# Tuning an antibody against GrpE, one side chain at a time

The starting design is an antibody Fv whose heavy and light chains sit across a patch of loops and strands on the GrpE protein from Gordonia, with one heavy-chain loop reaching the helical surface alongside. Every structure here is a model of the complex, and every binding outcome is a prediction rather than a measurement.

Target sequence: MNDVDAADRMQQLAERVEDLTRVVVRQGQALDQLVDADRARSAGPDLPLLVELFAIFVDADACARTDAAFAAIAGSLERLITGRGGEIINPSVGDAFEVSTMEAVDVRPVDGDATPRTVAELIRPGLLVGPRSVRPAMVTVFGD

Starting design: VH: EVQLQQSGAELVKPGASVKLSCTASGFSIDRYSMHWVKQRPEQGLEWIGRIDPERGYIKYDPKFQGKATITADTSSNTAYLQLSSLTSEDTAVYYCARQDPLQYWGQGTTLTVSS VL: DIVLTQSQKFMSTSVGDRVSVTCKASQNVHNSVAWYQQKPGQSPKALIYSADWRFSGVPDRFTGSGSGTDFTLTISNVQSEDLAEYFCQQYFGYRATFGGGTKLEIK

Co-folded model of the target and the binder:
Amino acid sequence: MNDVDAADRMQQLAERVEDLTRVVVRQGQALDQLVDADRARSAGPDLPLLVELFAIFVDADACARTDAAFAAIAGSLERLITGRGGEIINPSVGDAFEVSTMEAVDVRPVDGDATPRTVAELIRPGLLVGPRSVRPAMVTVFGD
Amino acid sequence: EVQLQQSGAELVKPGASVKLSCTASGFSIDRYSMHWVKQRPEQGLEWIGRIDPERGYIKYDPKFQGKATITADTSSNTAYLQLSSLTSEDTAVYYCARQDPLQYWGQGTTLTVSS
Amino acid sequence: DIVLTQSQKFMSTSVGDRVSVTCKASQNVHNSVAWYQQKPGQSPKALIYSADWRFSGVPDRFTGSGSGTDFTLTISNVQSEDLAEYFCQQYFGYRATFGGGTKLEIK
């Protein structure tokens, strides 16, 4: 591959990144409009809307570590969810397992300094609305 | 062995900013939530917030929104707490901790905000 | 806000006694409660998680109990080294809040 071919590929990548950024910004703006409309129609939690926003949050959050546009969308979705009475449950390794907000999809043996009944891996965040776990966080846990 | 080593005591003037550090050994901070807690003698313990450094996911108690900024540098295995627009109310001992609930604690950093 | 109330700010006891430190939550926190010990001049040490599970290395004389809104840390056979302040913490949801603490004095 010569220098001209490398420069062409870099230009194409830059254009792809810019295109993805514009799409992500438009999605964030559309989500802000949904928040505003929902507030005008509702005085309490709208579980179907919160569940839909949570699904989008999970997707954006999965990309957020490597892409600032997705991190911004995930942040906006979290603010939207929080403003409507929702709460993201995001366990980390070593956090205590709590059946009220989490579901264990697998159990692994305690190793190293791990404590029994703690999170070994986060599979998916959860959604809490008021006192109710609407979508449990999905985790693997360290056993007894 | 899991250890959290915090930066030394700070004496700063009102209106300034300060950045406290918490360096982990015996584990990688990118795998665990890192928390910050404020302690004042008459007000007890107050949770400031947490970061998941791998994902960059950050949560704050509403009382610390705009006051505190939590960051992490996984290459140096260090979490940071920045406090802005300091007042006498920010005079406290600040702890870092790993996990929820807070199983492993740093030794604390004393911050004094004085004219 | 979930407020945790430790109604006893100070307790006095003797070596060998049994004492109970109480913590009341303003709303249901299920089993999402931890207990900490803080000795003078030291950082807090975790004792109990999930209301009644001891962390590794915590002596059997420390027992947690309760669920929902009412929680208790019981110290049986109190030792002189148990001179400390004891805090409850809730971690239901993303926000942690702490009880005001109970100072245990040993006579």

Binder residues carry H: or L: for the heavy or light chain, and target residues have no prefix. Numbering runs sequentially along each chain rather than following an antibody scheme.

The heavy chain gathers around the target's Asp95, which forms a salt bridge with H:Arg50 and hydrogen bonds with H:Ser33 and the backbone of H:Asp100. The light chain lays aromatic rings against Glu98, Thr115, Arg117 and Leu128. Each trial changes the parent, meaning the best design so far.

## Trial 1: H:Tyr57 to Trp

In CDR-H2, H:Tyr57 rests against Phe57, Glu78 and Asn90 and hydrogen-bonds to Glu78. With tryptophan here, the design is predicted to rank above the parent as a binder, and the change is kept. The new ring lies against Asn90 alone, so the contacts do not explain the gain.

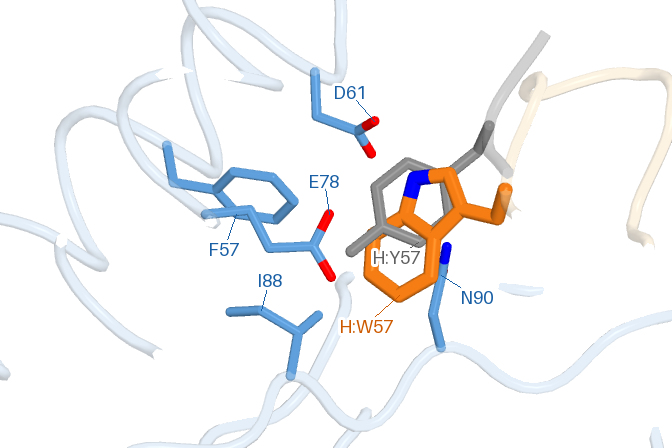
H:Tyr57 to Trp, with the old side chain gray, the new one orange, and target residues including Phe57, Glu78 and Asn90 blue. Throughout, dashed lines are the polar contacts of just the one model drawn; the description keeps to bonds found in a majority of the models.

## Trial 2: H:Arg55 to Tyr

In the new parent, H:Arg55 of CDR-H2 lies along Asn90 and hydrogen-bonds to it. With tyrosine, the modelled association seems to deteriorate sharply. The variant has no reliable placement on the target, perhaps because a rigid ring cannot reproduce arginine's flexible, polar reach.

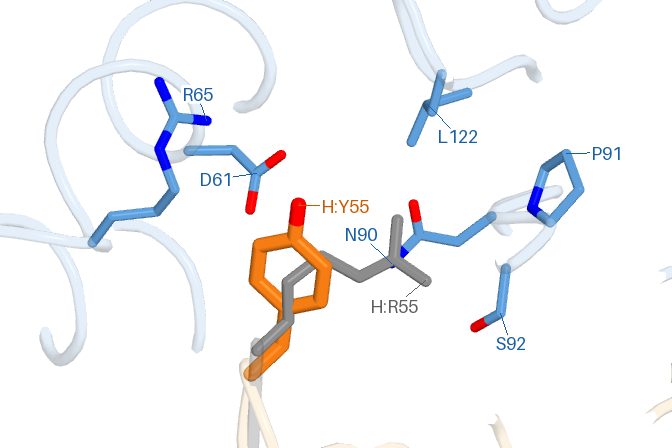
H:Arg55 to Tyr, laid onto the parent's pose near Asn90, Pro91 and Ser92.

## Trial 3: H:Pro101 to Lys

H:Pro101 in CDR-H3 sits against Ala96. Basically, lysine pushes predicted binding far downward. No dependable complex emerges. Proline restricts the backbone, so replacing it may loosen the loop, and a long, charged side chain may also fit poorly.

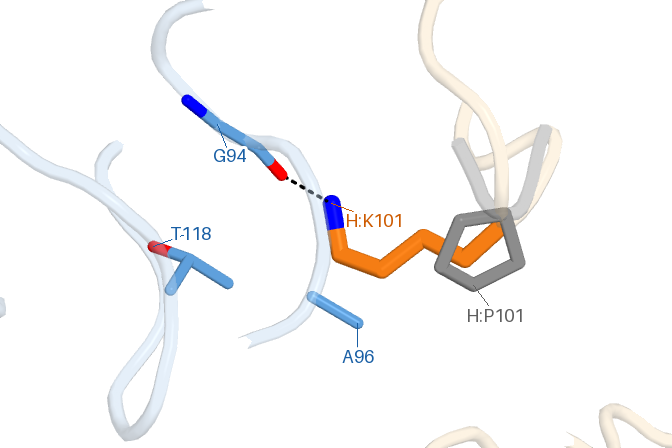
H:Pro101 to Lys beside Gly94, Ala96 and Thr118.

## Trial 4: L:Ser32 to Arg

L:Ser32 in CDR-L1 only grazes Glu98. In this model, arginine appears to leave the binder much worse at binding the target, with its position uncertain. A positive charge near glutamate looks attractive, but there may be too little room for so large a residue.

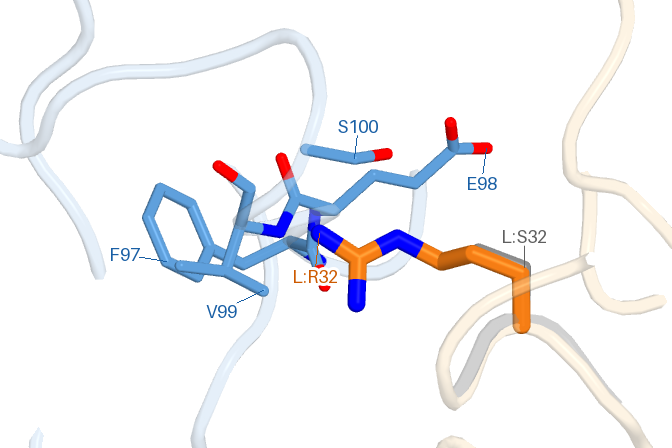
L:Ser32 to Arg, overlaid on the parent's pose near Phe97, Glu98 and Ser100.

## Trial 5: H:Arg55 to Gly

This change removes the side chain that H:Arg55 offers to Asn90. With glycine, the design is expected to rank far below the parent. It finds no convincing seat on the target, plausibly because the hydrogen bond is gone and the loop is floppier.

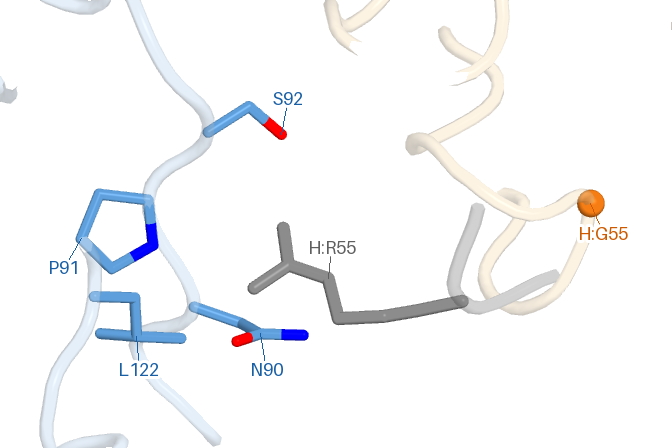
H:Arg55 to Gly, placed on the parent's pose beside Asn90, Ser92 and Leu122.

## Trial 6: H:Arg50 to Gln

H:Arg50 in CDR-H2 forms the salt bridge with Asp95. With glutamine, the computed association seems to deteriorate badly, and the binding arrangement becomes unclear. Glutamine can hydrogen-bond but is shorter and neutral, which suggests that Asp95 needs a positive partner within reach.

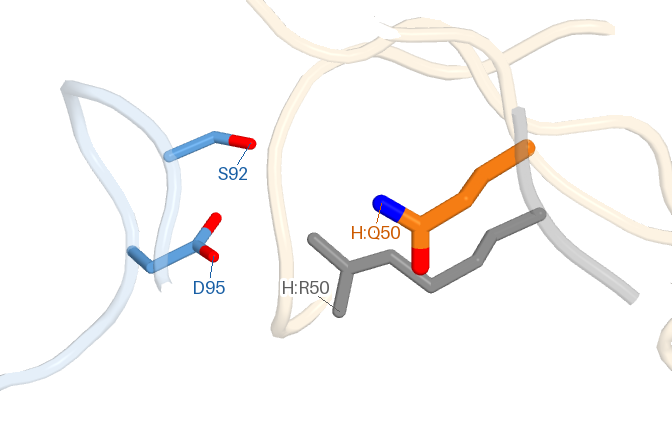
H:Arg50 to Gln, shown with Ser92 and Asp95.

## Trial 7: H:Asp52 to Tyr

H:Asp52, also in CDR-H2, hydrogen-bonds to Ser92. Tyrosine pushes predicted binding steeply downward. There is no trustworthy structure to inspect, but a bulky ring probably crowds a spot suited to a short polar group.

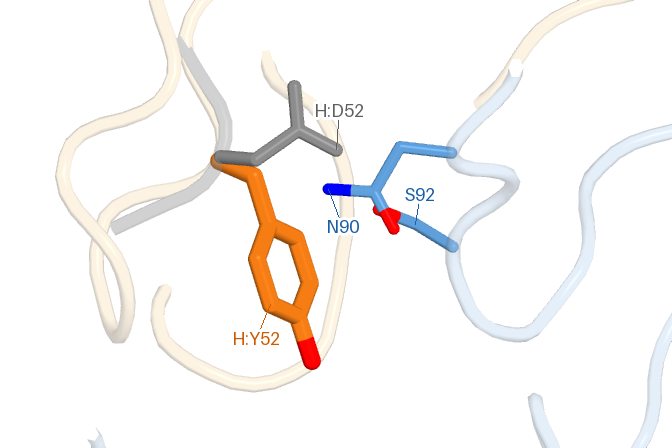
H:Asp52 to Tyr, laid onto the parent's pose near Asn90 and Ser92.

## Trial 8: H:Tyr104 to Leu

H:Tyr104, at the end of CDR-H3, brushes Asp113. In this model, leucine appears to leave the binder worse at binding, and it makes no lasting target contact. So faint a lost touch hardly explains the result; the ring may help support the loop.

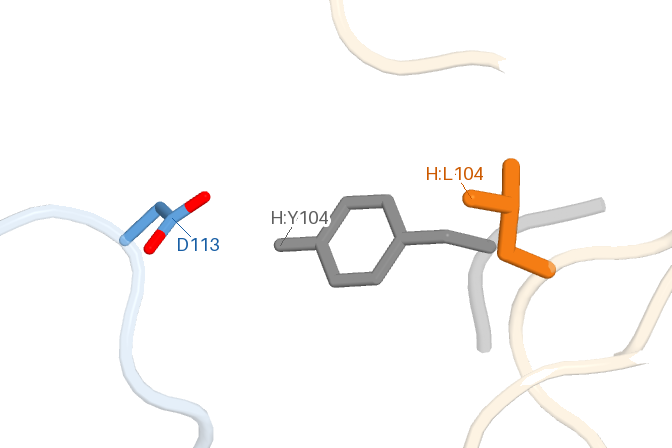
H:Tyr104 to Leu, shown with Asp113.

## Trial 9: H:Arg55 to Ala

Here H:Arg55, the partner of Asn90, shrinks to a methyl side chain. With alanine, the design is predicted to rank far below the parent and lacks a settled position. Alanine does not share glycine's flexibility, so the missing arginine side chain is the likelier cause of both losses.

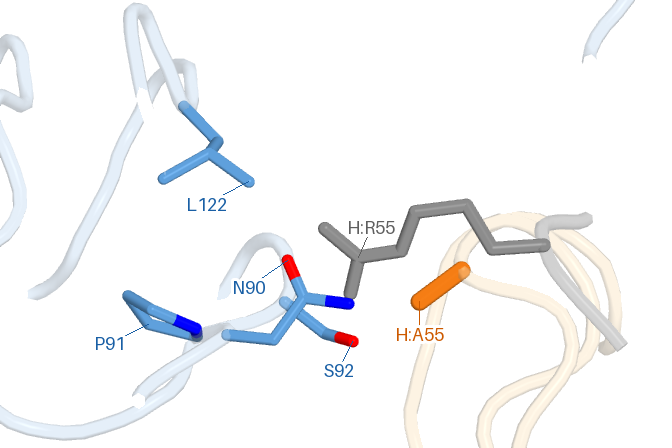
H:Arg55 to Ala, overlaid on the parent's pose beside Asn90, Pro91 and Leu122.

## Trial 10: L:Phe55 to Tyr

L:Phe55 in CDR-L2 leans on Thr115. With tyrosine, the modelled association seems to improve, and this design becomes the parent. The ring still meets Thr115. Its added hydroxyl may suit the polar surroundings, though no new target hydrogen bond accounts for the gain.

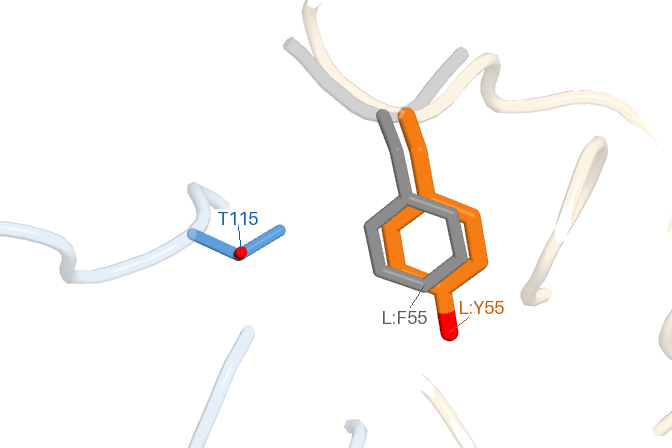
L:Phe55 to Tyr beside Thr115.

## Trial 11: H:Arg55 to Tyr

In the updated parent, H:Arg55 hydrogen-bonds to Asn90, Ser92 and the backbone of Asn90 and Pro91, while lying against Asn90 and Leu122. Basically, tyrosine again pushes predicted binding far downward, leaving no reliable complex. A lone hydroxyl probably cannot replace arginine's spread of hydrogen-bond donors.

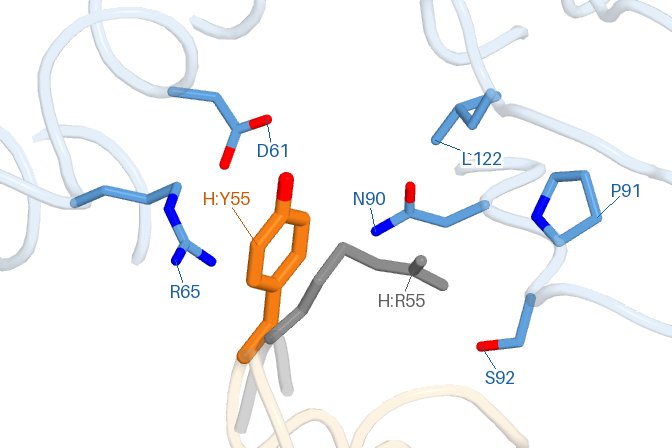
H:Arg55 to Tyr, placed on the parent's pose near Asn90, Pro91, Ser92 and Leu122.

## Trial 12: H:Gln99 to Asn

H:Gln99 in CDR-H3 touches Gly94 and hydrogen-bonds to its backbone. In this model, asparagine appears to leave the binder much better at binding, and the change is carried forward.

The shorter amide stays against Gly94 but bonds to the backbone of Val93. Elsewhere, L:Ser50 and L:Tyr91 recover the hydrogen bonds to Glu98 seen in the starting design, and L:Ser50 also bonds to Arg117, while H:Arg98 loses its salt bridge with Asp113. Removing one methylene may let both chains settle more snugly.

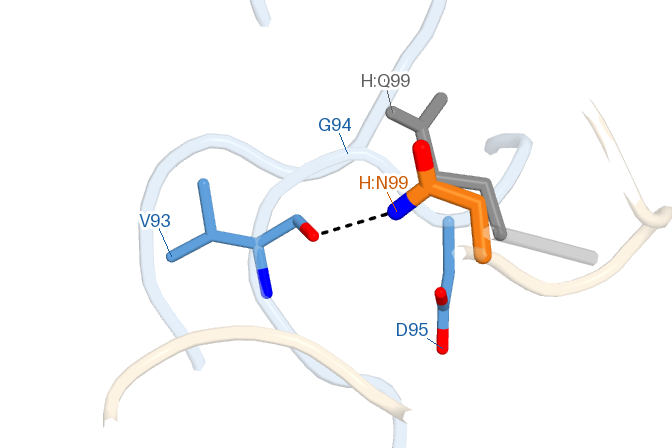
H:Gln99 to Asn, shown with Val93, Gly94 and Asp95.

## Trial 13: H:Ser33 to Gly

H:Ser33 in CDR-H1 hydrogen-bonds to Asp95. With glycine, the design is expected to rank far below the parent. The position loses steady contact and the binder shifts: H:Arg55 gives up its bonds to the target backbone, and H:Arg31 approaches the similarly charged Arg108. The small hydroxyl probably helps keep the wider interface aligned.

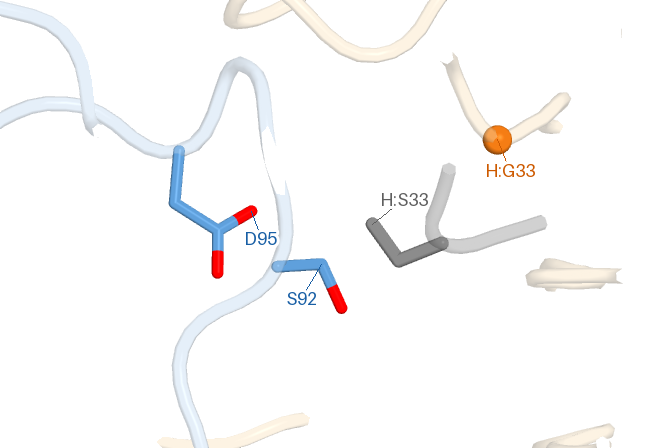
H:Ser33 to Gly beside Ser92 and Asp95.

## Trial 14: H:Arg31 to Glu

H:Arg31 in CDR-H1 makes only glancing contact with Ser92 and Val93. With glutamate, the computed association seems to deteriorate. Those light touches persist and H:Asn99 gains a hydrogen bond to Asp95, but H:Arg55 loses its bond to the Pro91 backbone. The charge reversal may act indirectly, since the local contacts offer no explanation.

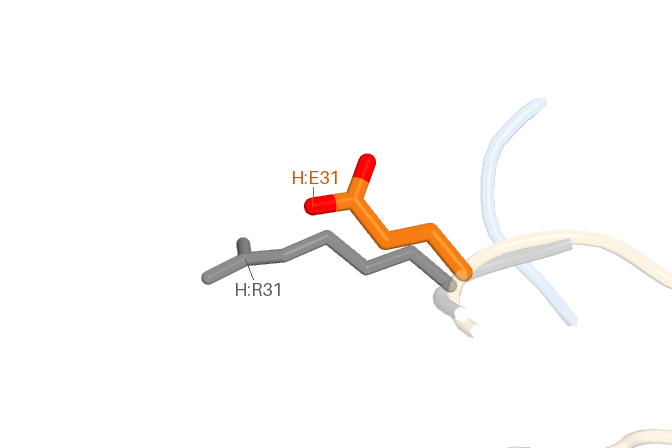
H:Arg31 to Glu, with no target residue close enough to be drawn.

## Trial 15: L:Phe92 to His

L:Phe92 in CDR-L3 nestles against Thr101, Leu128 and Pro131. Histidine pushes predicted binding downward. It only skims those residues and Ser100, suggesting that this largely nonpolar patch prefers the larger, greasier ring.

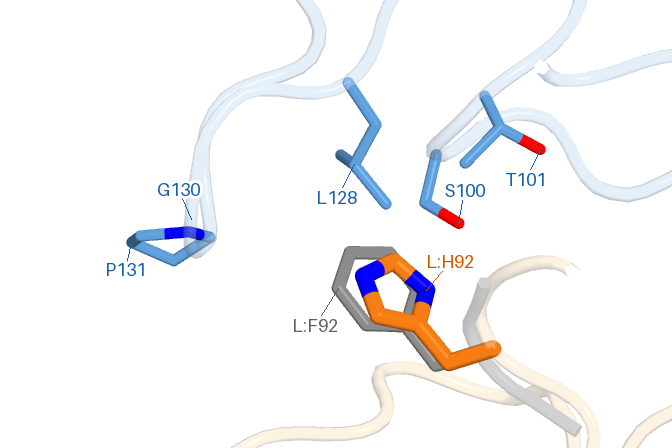
L:Phe92 to His near Ser100, Thr101, Leu128 and Pro131.

## Trial 16: L:Gly93 to Met

Next door, L:Gly93 lightly touches Glu87, Ile89 and Leu128. In this model, methionine appears to leave the binder worse at binding. It presses against Leu128 and Pro131, while H:Lys59 gains a salt bridge to Glu87 and L:Ser32 a hydrogen bond to Glu98. However, L:Ser50 and L:Tyr91 lose their bonds to Glu98, and L:Ser50 its bond to Arg117. The added bulk seems to disturb more than it supplies.

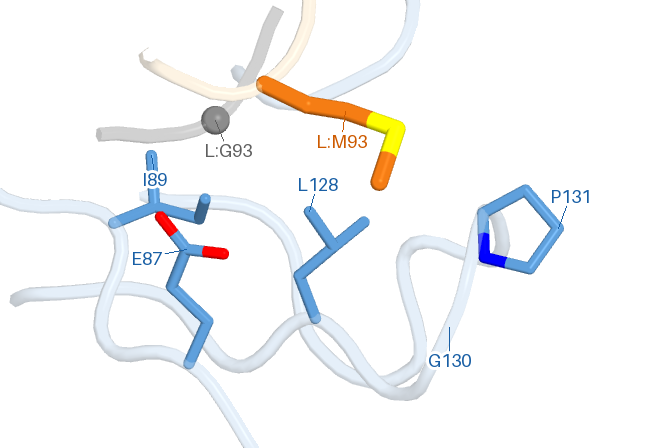
L:Gly93 to Met, shown with Glu87, Ile89, Leu128 and Pro131.

## Trial 17: L:Trp53 to Tyr

L:Trp53 in CDR-L2 lies against Arg117. With tyrosine, the design is predicted to rank alongside the parent, which stays unchanged. The new ring keeps that contact, so either aromatic seems adequate. Across the interface, H:Arg55 trades hydrogen bonds to Ser92 and the target backbone for a possibly compensating salt bridge with Asp61.

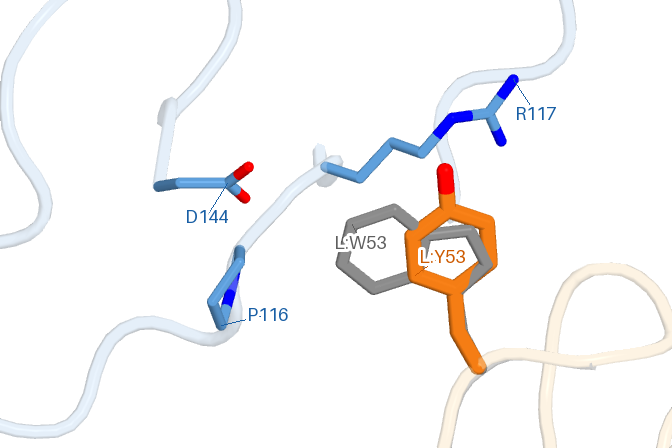
L:Trp53 to Tyr near Pro116, Arg117 and Asp144.

## What this target wants

The best design combines H:Tyr57 to Trp, L:Phe55 to Tyr and H:Gln99 to Asn. It is predicted to bind far better than the start, with a confidently modelled interface.

Final design: VH: EVQLQQSGAELVKPGASVKLSCTASGFSIDRYSMHWVKQRPEQGLEWIGRIDPERGWIKYDPKFQGKATITADTSSNTAYLQLSSLTSEDTAVYYCARNDPLQYWGQGTTLTVSS VL: DIVLTQSQKFMSTSVGDRVSVTCKASQNVHNSVAWYQQKPGQSPKALIYSADWRYSGVPDRFTGSGSGTDFTLTISNVQSEDLAEYFCQQYFGYRATFGGGTKLEIK

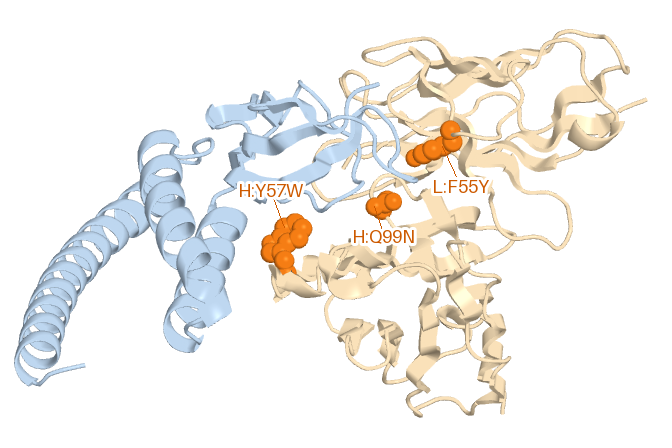
The final complex, with the target pale blue, the binder pale orange and the side chains that differ from the start as orange spheres.

The predictions favor a precise polar fit to the target loop from Asn90 to Ala96. That means a positive H:Arg50 and a small hydroxyl at H:Ser33 for Asp95, a compact H:Asp52 for Ser92, and the short amide of H:Asn99 for the Val93 backbone. H:Arg55 outperforms every replacement tried, and H:Pro101 is worth preserving.

Around that center, they favor aromatic rings: H:Trp57 against Asn90 and, in the final model, Glu78; L:Tyr55 against Thr115; L:Phe92 on the Leu128 and Pro131 patch; and either L:Trp53 or L:Tyr53 beside Arg117. Hydrogen bonds from L:Ser50 and L:Tyr91 to Glu98 also accompany better predicted binding.

The changes to avoid, by these predictions, are those that strip away the loop's polar partners or put bulky residues at H:Asp52, L:Ser32 or L:Gly93. Even lightly engaged positions such as H:Arg31 and H:Tyr104 cannot be assumed free to change.